# A minibinder against the Haloferacales phosphoesterase HXTX

Target, phosphoesterase HXTX (possibly a single domain): MRNTTLFFRSPESVSVYSLNVPVPGGVRRLASELHPRLTAFDTVRDRHTLVAKRLGDDSLDRHRERLRLPLRDVSPFEARVTEIDFFERPTKGSAPVVYLVVESPGLFALHDRLCEEFGSIDGLEGDDYVPHVTLARGGTLEDAEALAALDIDPVTWTVSTLDLWNGKFRESAATLRLR

Starting binder, 94 residues: MSEEELRRILEYFIRALSNASKMSRSEMIKLFDDIEEFMRAYGDERLLKSAEEMRREFERLMAEGERKKAVRVLRRALRKFQRVLVRLRDRLRR

The two are predicted to dock like this:
Amino acid sequence: MRNTTLFFRSPESVSVYSLNVPVPGGVRRLASELHPRLTAFDTVRDRHTLVAKRLGDDSLDRHRERLRLPLRDVSPFEARVTEIDFFERPTKGSAPVVYLVVESPGLFALHDRLCEEFGSIDGLEGDDYVPHVTLARGGTLEDAEALAALDIDPVTWTVSTLDLWNGKFRESAATLRLR
Amino acid sequence: MSEEELRRILEYFIRALSNASKMSRSEMIKLFDDIEEFMRAYGDERLLKSAEEMRREFERLMAEGERKKAVRVLRRALRKFQRVLVRLRDRLRR
């Protein structure tokens, strides 16, 4: 793993920034309620993210500039968490990945606009994009199927801001308001 | 196809996704029929083949008595198809 010092230029093959949808308190509470059922997995997330688009390696200022046009006419839109599902074979990391399914026509539309500007990552984006909030990963398929069989109370919210997220420092570098 | 017609189709499939666990087998098969008809009409052969594969997996799971797993396959298909409809709608609005 490479350090993030000021004197080291990031490997160009690793995305430093993403554009994220803030995860609302209702979704975080839902994840917290599920936690006892997640302890069988190797890794359980305690900080939840919802990625709208990975932006690649560039400066913060360049990303902000490139985002101006794609976001100009994007209005607030609805998102919902409705069920649990899992990825059997994620592109990276341990398997399976148990997640909350996000349904949002607005998020799909946003993602497609951003792919026009930033390109798309094969297997993760474009036609392959699955909006989700990861709960846990690494374990048995049987445990993942048991979670996916649970009924959950849907959580709906309005997306009115986006976070320009620095994945290396795991923090929001900027908040962008939708009109 | 008109934007109004596409909106109605999108709303239909969003409602189907919400109700999938309560549907009969025949209702779920009809959804696959509708998906395939749409993909055939709009010429995306790759997506049509994907839908046909998911339908076969759905039918296999139903025959094995694995209804919950079969409904999950239907939900995944509906979400994939919904994405296609959103893209088409966005193109029509341009």
């Amino acid at each position: 793993m490479r350090n993030t010092t000021l004197f080291f230029r990031s490997p160009e093959s690793v995305s430093v920034y993403s554009l994220n949808v803030p995860v609302p308190g209702g979704v975080r509470r839902l994840a917290s309620e599920l936690h006892p059922r997640l302890t069988a997995f190797d890794t359980v997330r305690d900080r939840h993210t919802l990625v709208a688009k990975r932006l690649g390696d560039d400066s913060l200022d360049r990303h902000r500039e490139r985002l101006r046009l794609p976001l100009r006419d994007v209005s607030p839109f609805e998102a919902r968490v409705t069920e649990i599902d899992f990825f059997e074979r994620p592109t990276k990391g341990s398997a399976p990945v148990v997640y909350l399914v996000v349904e949002s026509p607005g998020l799909f539309a946003l993602h497609d606009r951003l792919c026009e500007e930033f390109g798309s990552i094969d297997g993760l984006e474009g036609d392959d994009y699955v909006p989700h909030v990861t709960l846990a990963r690494g374990g048995t398929l049987e445990d993942a199927e048991a979670l996916a069989a649970l009924d959950i109370d849907p959580v709906t919210w309005t997306v009115s801001t986006l976070d320009l997220w620095n994945g290396k420092f795991r923090e929001s570098a900027a908040t962008l308001r939708l009109r | 196809m008109s934007e109004e017609e596409l909106r109605r189709i999108l709303e239909y499939f969003i409602r189907a996704l919400s109700n999938a666990s309560k549907m009969s087998r025949s209702e779920m098969i009809k959804l696959f029929d509708d998906i395939e008809e749409f993909m055939r009409a709009y010429g995306d052969e790759r997506l049509l083949k994907s839908a046909e594969e998911m339908r076969r997996e759905f039918e296999r799971l139903m025959a094995e008595g694995e209804r919950k797993k079969a409904v999950r396959v239907l939900r995944r298909a509906l979400r994939k198809f919904q994405r296609v409809l959103v893209r088409l709608r966005d193109r029509l609005r341009r």

## The site

The binder's helix 4 lay across a largely acidic target surface. Its basic side chains met E83 and D85 on a strand, D112, E116 and E145 on helices, and D127 in a loop. Target residues P105, F108 and A109 formed a nonpolar patch among these charges. All structures and outcomes here are model predictions, not experimental results.

Edits always name binder residues. Each trial was compared with the working design, the best one up to that point.

## Along helix 4

Trial 1 made K68I+R72Y+R79E. K68 had grazed target A149, R72 had rested on D85 and F86, and R79 had formed salt bridges with E83 and D85. The model rated the variant far less likely to bind and could not place it reliably. A glutamate facing the acidic strand may have been repelled, though the edits were not separated.

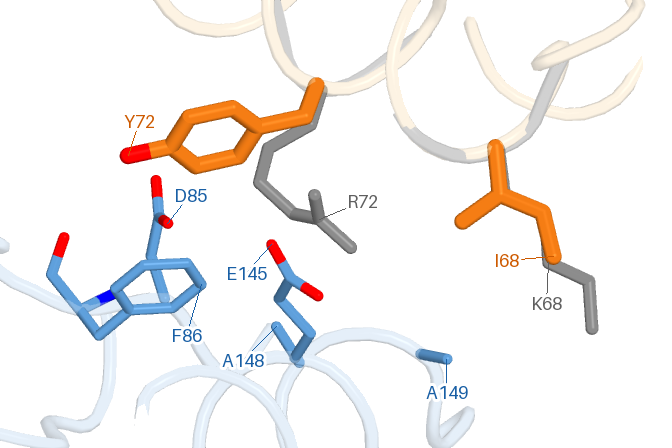
R72Y and K68I laid onto the earlier pose near target D85, F86 and A149, with old side chains gray, new ones orange and target residues blue. In every panel, a dashed line is a polar contact in that particular model; the text goes by what most predictions agree on, which may be fewer bonds.

Trial 2 combined I14T+K69R+R83E. I14 had brushed target P105 and K69 had paired with E145, while R83 had touched F108, D112 and the G126 backbone. Predicted binding became much less likely, with no dependable pose. Charge reversal beside target D112 was a plausible cause.

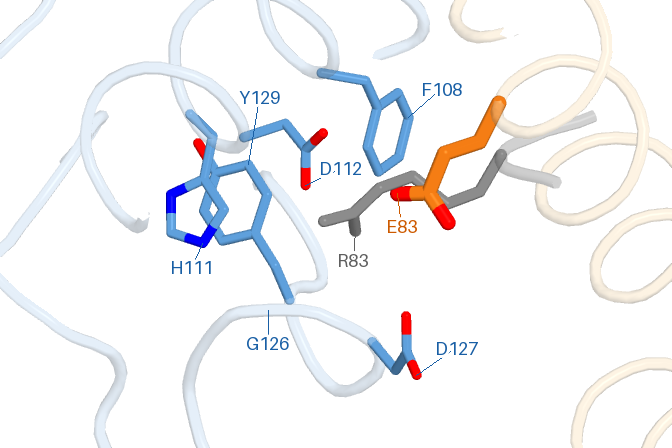
R83E with target F108, D112, G126 and D127.

In trial 3, Q82D+R83N+R94E, R83 was replaced along with Q82, which had lightly touched target P105, and R94, which had paired with E116. This variant was far less likely to bind, by the model, and its placement was uncertain. Losing two positive charges and adding two negative ones probably suited the acidic surface poorly.

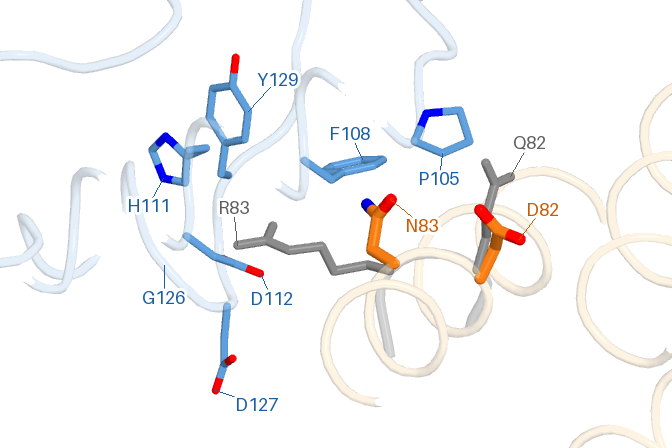
R83N and Q82D laid onto the earlier pose near target P105, F108 and D112.

## The strands and E145

Trial 4 introduced S18D+R46K+K69R. S18 had only skimmed target R80, R46 had lacked a steady partner, and K69 had paired with E145. The model judged the variant more likely to bind, and it became the working design. D18 formed a salt bridge with target R80, despite the like charge of nearby E103, and K46 formed one with D128. R69 kept the E145 bridge and also lay against that residue. Better charge pairing may explain the gain, but no edit could be credited alone.

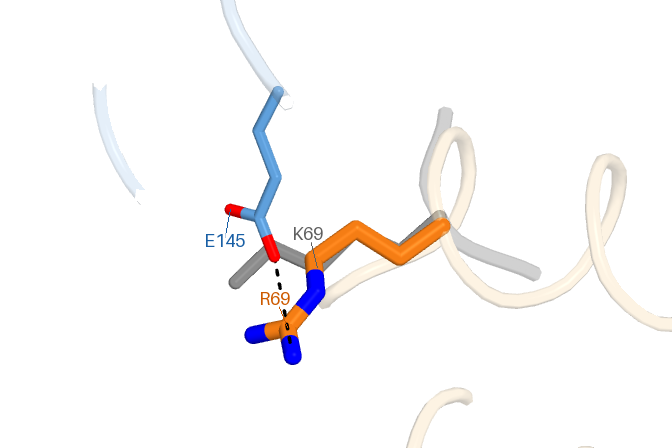
K69R with target E145.

Trial 5 tested R76F, replacing an arginine that had bridged to target D85 and E88 and hydrogen-bonded to the F86 backbone. The predicted chance of binding fell sharply. The ring settled on target V130, the binder shifted, and its L17 and D18 lost their contacts. A nonpolar contact apparently could not replace the polar ties that had positioned the helix.

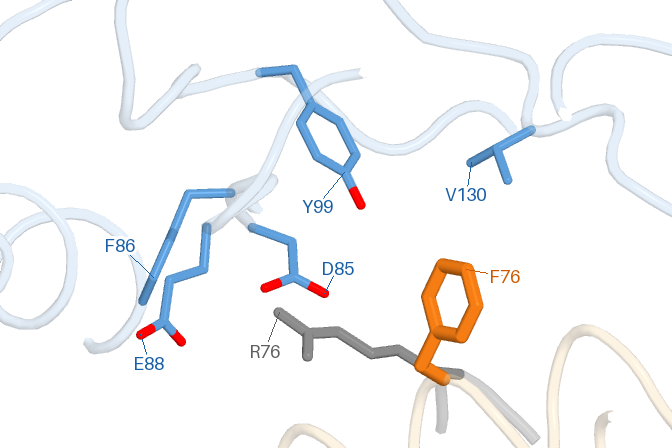
R76F with target D85, F86, E88 and V130.

Trial 6 made R69V+K80E. R69 had paired with target E145, and K80 had lain just within reach of D127 and D128. By the model, binding was far less likely. Neither new residue held a steady contact, and binder K46 and R83 lost their bridges to D128 and D112. Removing a charge pair and putting an acid near the acidic loop could each have contributed.

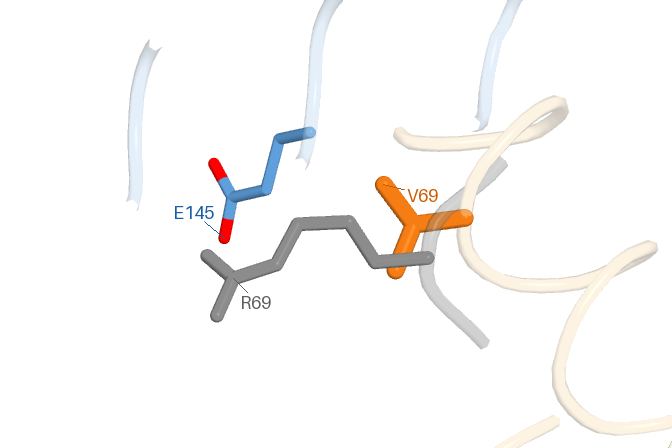
R69V with target E145.

## D112, E116 and the arginines of helix 4

Trial 7 tested D90N, at a residue that had only grazed target A109. The variant was far more likely to bind, by the model, and was adopted as the working design. N90 hydrogen-bonded to target D112, while binder R91 and R79 gained salt bridges to D112 and E103. Exchanging a carboxylate for a similarly sized amide probably turned repulsion from D112 into attraction.

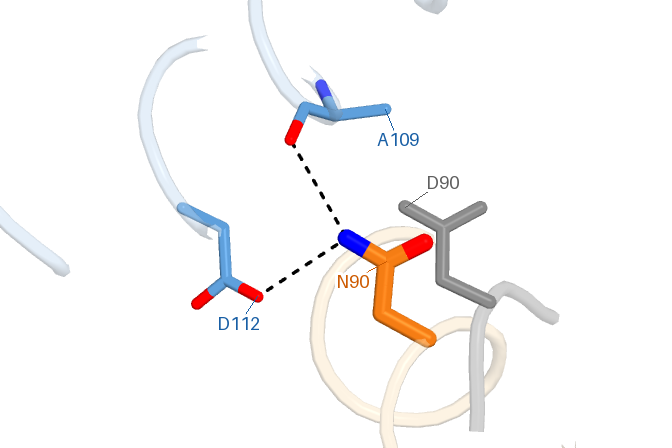
D90N with target A109 and D112.

Trial 8 combined I14A+K68I+R79K. I14 and K68 had lightly touched target P105 and A149, whereas R79 had bridged to E83, D85 and E103 and lain on V101. The model found binding much less likely. The pose moved, A14 and I68 had no steady partners, and K79 retained only E83. Lysine may have been unable to span the acids as arginine's broad guanidinium group had, although the other edits could also have mattered.

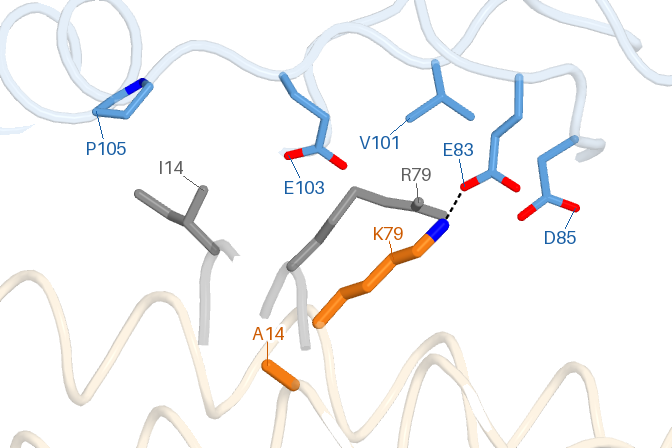
R79K and I14A with target E83, D85, E103 and P105.

Trial 9 made R72Y+R87I. R72 had paired with target D85 and E145 and touched A148; R87 had rested on D112 and paired with D127. The variant proved far less likely to bind in the model, which found no reliable pose. Lost charge pairing at either position was a possible reason.

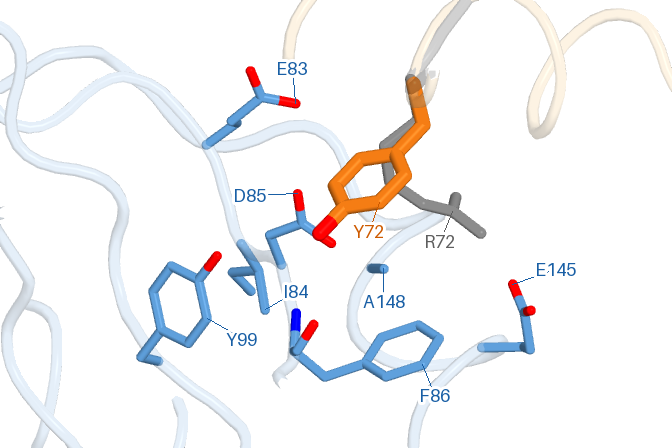
R72Y laid onto the earlier pose near target D85, E145 and A148.

Trial 10, R72Y+N90Y, replaced the same arginine together with the asparagine that had bonded to target D112. Predicted likelihood of binding dropped steeply, and the pose was again uncertain. Suspicion of R72Y grew, but a bulky ring at position 90 could also have been responsible.

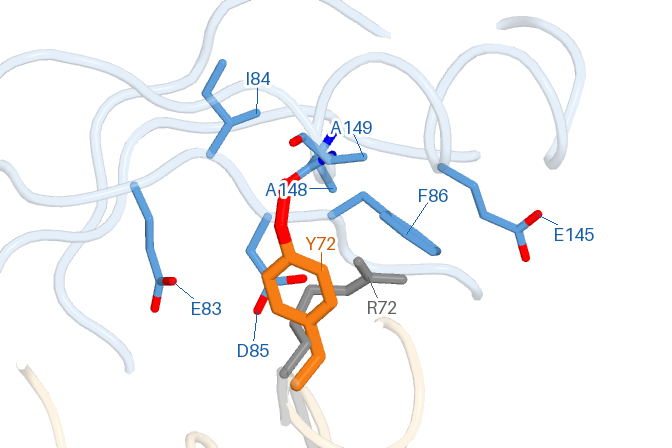
R72Y with target D85, F86, E145 and A148.

In trial 11, R94V replaced the terminal arginine, which had paired with target E116. The model considered this variant less likely to bind. V94 found no steady partner, and binder R91 lost its bridges to D112 and E116, as did R79 to E103. The terminal charge seemingly helped hold this end of the binder against the target.

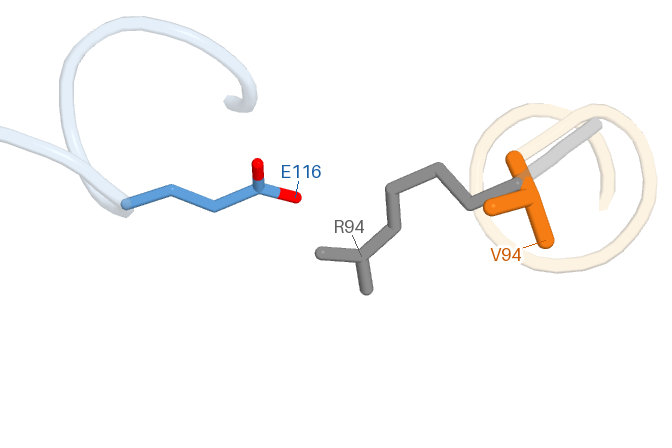
R94V with target E116.

## The F108 patch and the D127 loop

Trial 12 made L47F+V86Y+R87A. L47 had rested on target D127, V86 on P105, F108 and A109, and R87 had contacted D112 and D127. The variant was about as likely to bind as before, by the model, and was not kept. F47 lost steady contact, Y86 touched P105 and F108, and A87 scarcely reached its former partners. R87 thus appeared dispensable here, unless another edit offset its loss.

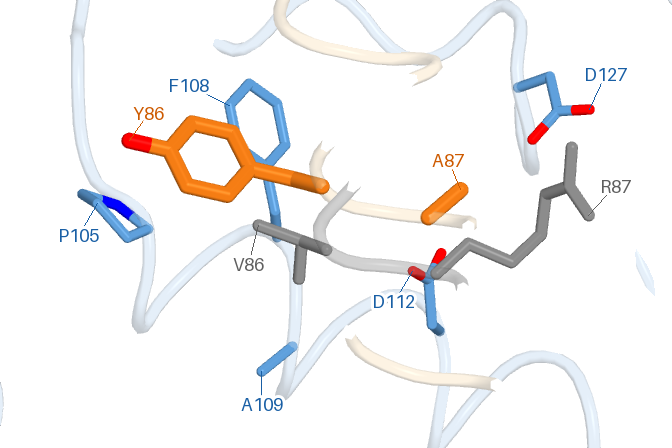
V86Y and R87A with target P105, F108, D112 and D127.

Trial 13, V86F+R91K, changed the valine on the nonpolar patch and the arginine bridging target D112 and E116. Binding was predicted to be less likely. The new phenylalanine touched only P105, and K91 had no steady partner. Since a ring at position 86 had been tolerated in trial 12, the lost R91 bridges were the likelier cause, though this remained unproven.

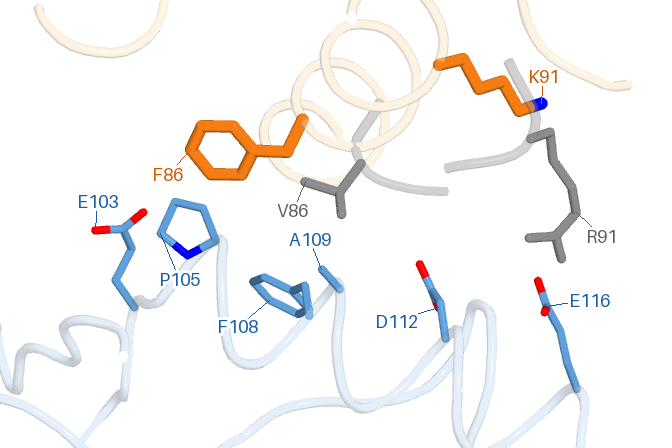
V86F and R91K with target P105, F108, D112 and E116.

Trial 14 combined L47M+R83Y. L47 had touched target D127, and R83 had lain against F108, D127 and Y129, bonding to the D127 backbone. The model rated the variant more likely to bind, making it the working design. M47 stayed on D127, while Y83 nestled against target F108, H111, D112, G126 and D127. A broad ring with a polar tip may have suited this mix of aromatic and polar neighbors.

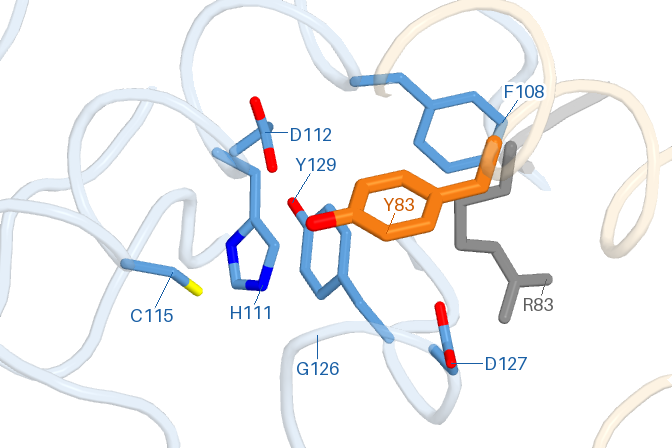
R83Y with target F108, H111, D112, G126 and D127.

Trial 15 made M47L+R60K+R87K. M47 had touched target D127, R60 had had no steady partner, and R87 had contacted D112 and D127. The modelled likelihood of binding was essentially unchanged, so the working design stood. L47 and K87 reproduced the old contacts, and K60 remained unengaged. That leucine could return without evident cost suggested that Y83 had supplied the preceding gain.

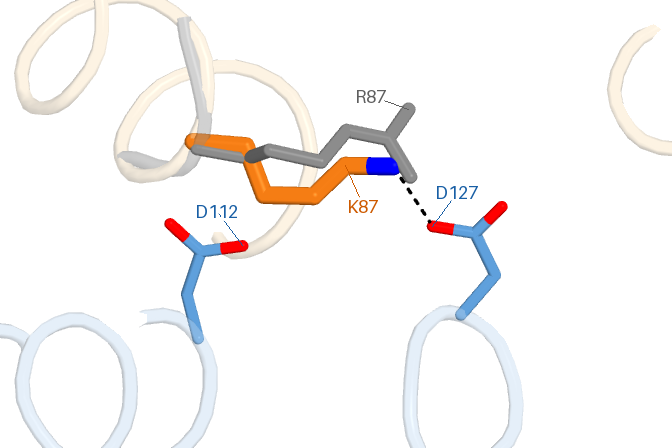
R87K with target D112 and D127.

Trial 16 made R72L+Y83F+R87Q. R72 had bridged target D85 and E145, Y83 had sat between F108 and the loop, and R87 had paired with D127. By the model, the variant was far less likely to bind, and no trustworthy pose emerged. Losing R72 was a recurring suspect, so the result did not establish whether the tyrosine hydroxyl mattered.

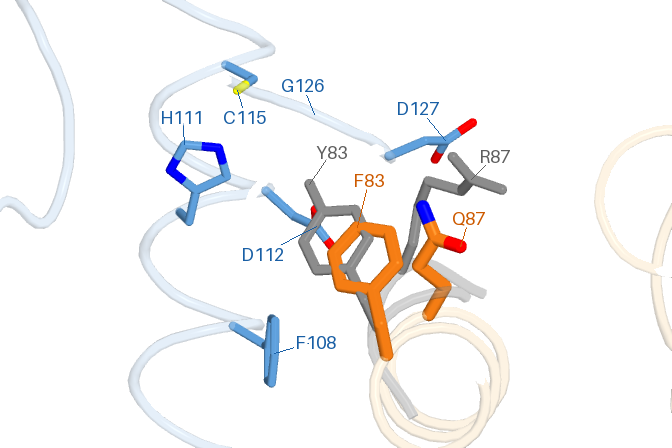
Y83F and R87Q with target F108, H111, D112 and D127.

## The complex

The best design came from trial 14 and carried S18D+R46K+L47M+K69R+R83Y+D90N. The model was confident in its interface and rated it far more likely to bind than the starting binder.

Final binder: MSEEELRRILEYFIRALDNASKMSRSEMIKLFDDIEEFMRAYGDEKMLKSAEEMRREFERLMAEGERKRAVRVLRRALRKFQYVLVRLRNRLRR

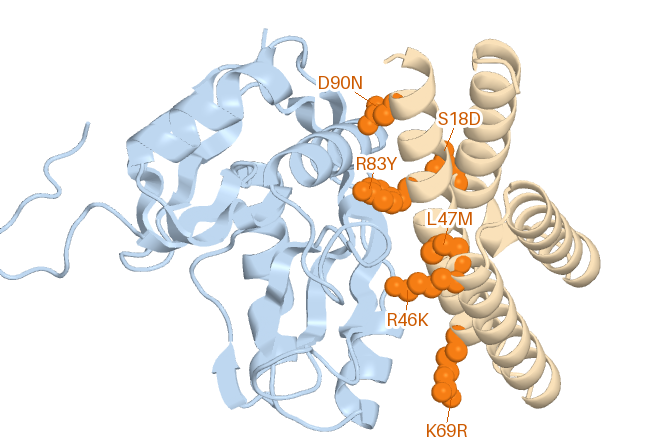
The whole final complex, with the target pale blue, the binder pale orange and side chains that differ from the start as orange spheres.

## What the target wants

The predictions favored a positively charged helix 4. Binder R76 at target D85 and R94 at E116 had the most direct support, since replacing either alone made predicted binding less likely. Arginine also appeared preferable at binder position 72, between D85 and E145, at 79, across E83, D85 and E103, and at 91, by D112 and E116. A basic side chain suited position 69, facing E145. These positions, however, were only changed alongside others.

Near target D112, the predictions favored a neutral hydrogen-bond donor, asparagine, at binder position 90, and probably tyrosine at 83 against F108 and H111. Valine at 86 covered the nonpolar patch, and rings there brought no evident gain. Binder positions 47 and 87 seemed more permissive.

The changes to avoid, by the model, were acids on helix 4 and nonpolar replacements for its main bridging arginines. The only added acid carried forward, binder D18, lay on helix 1 and had a positive partner in target R80.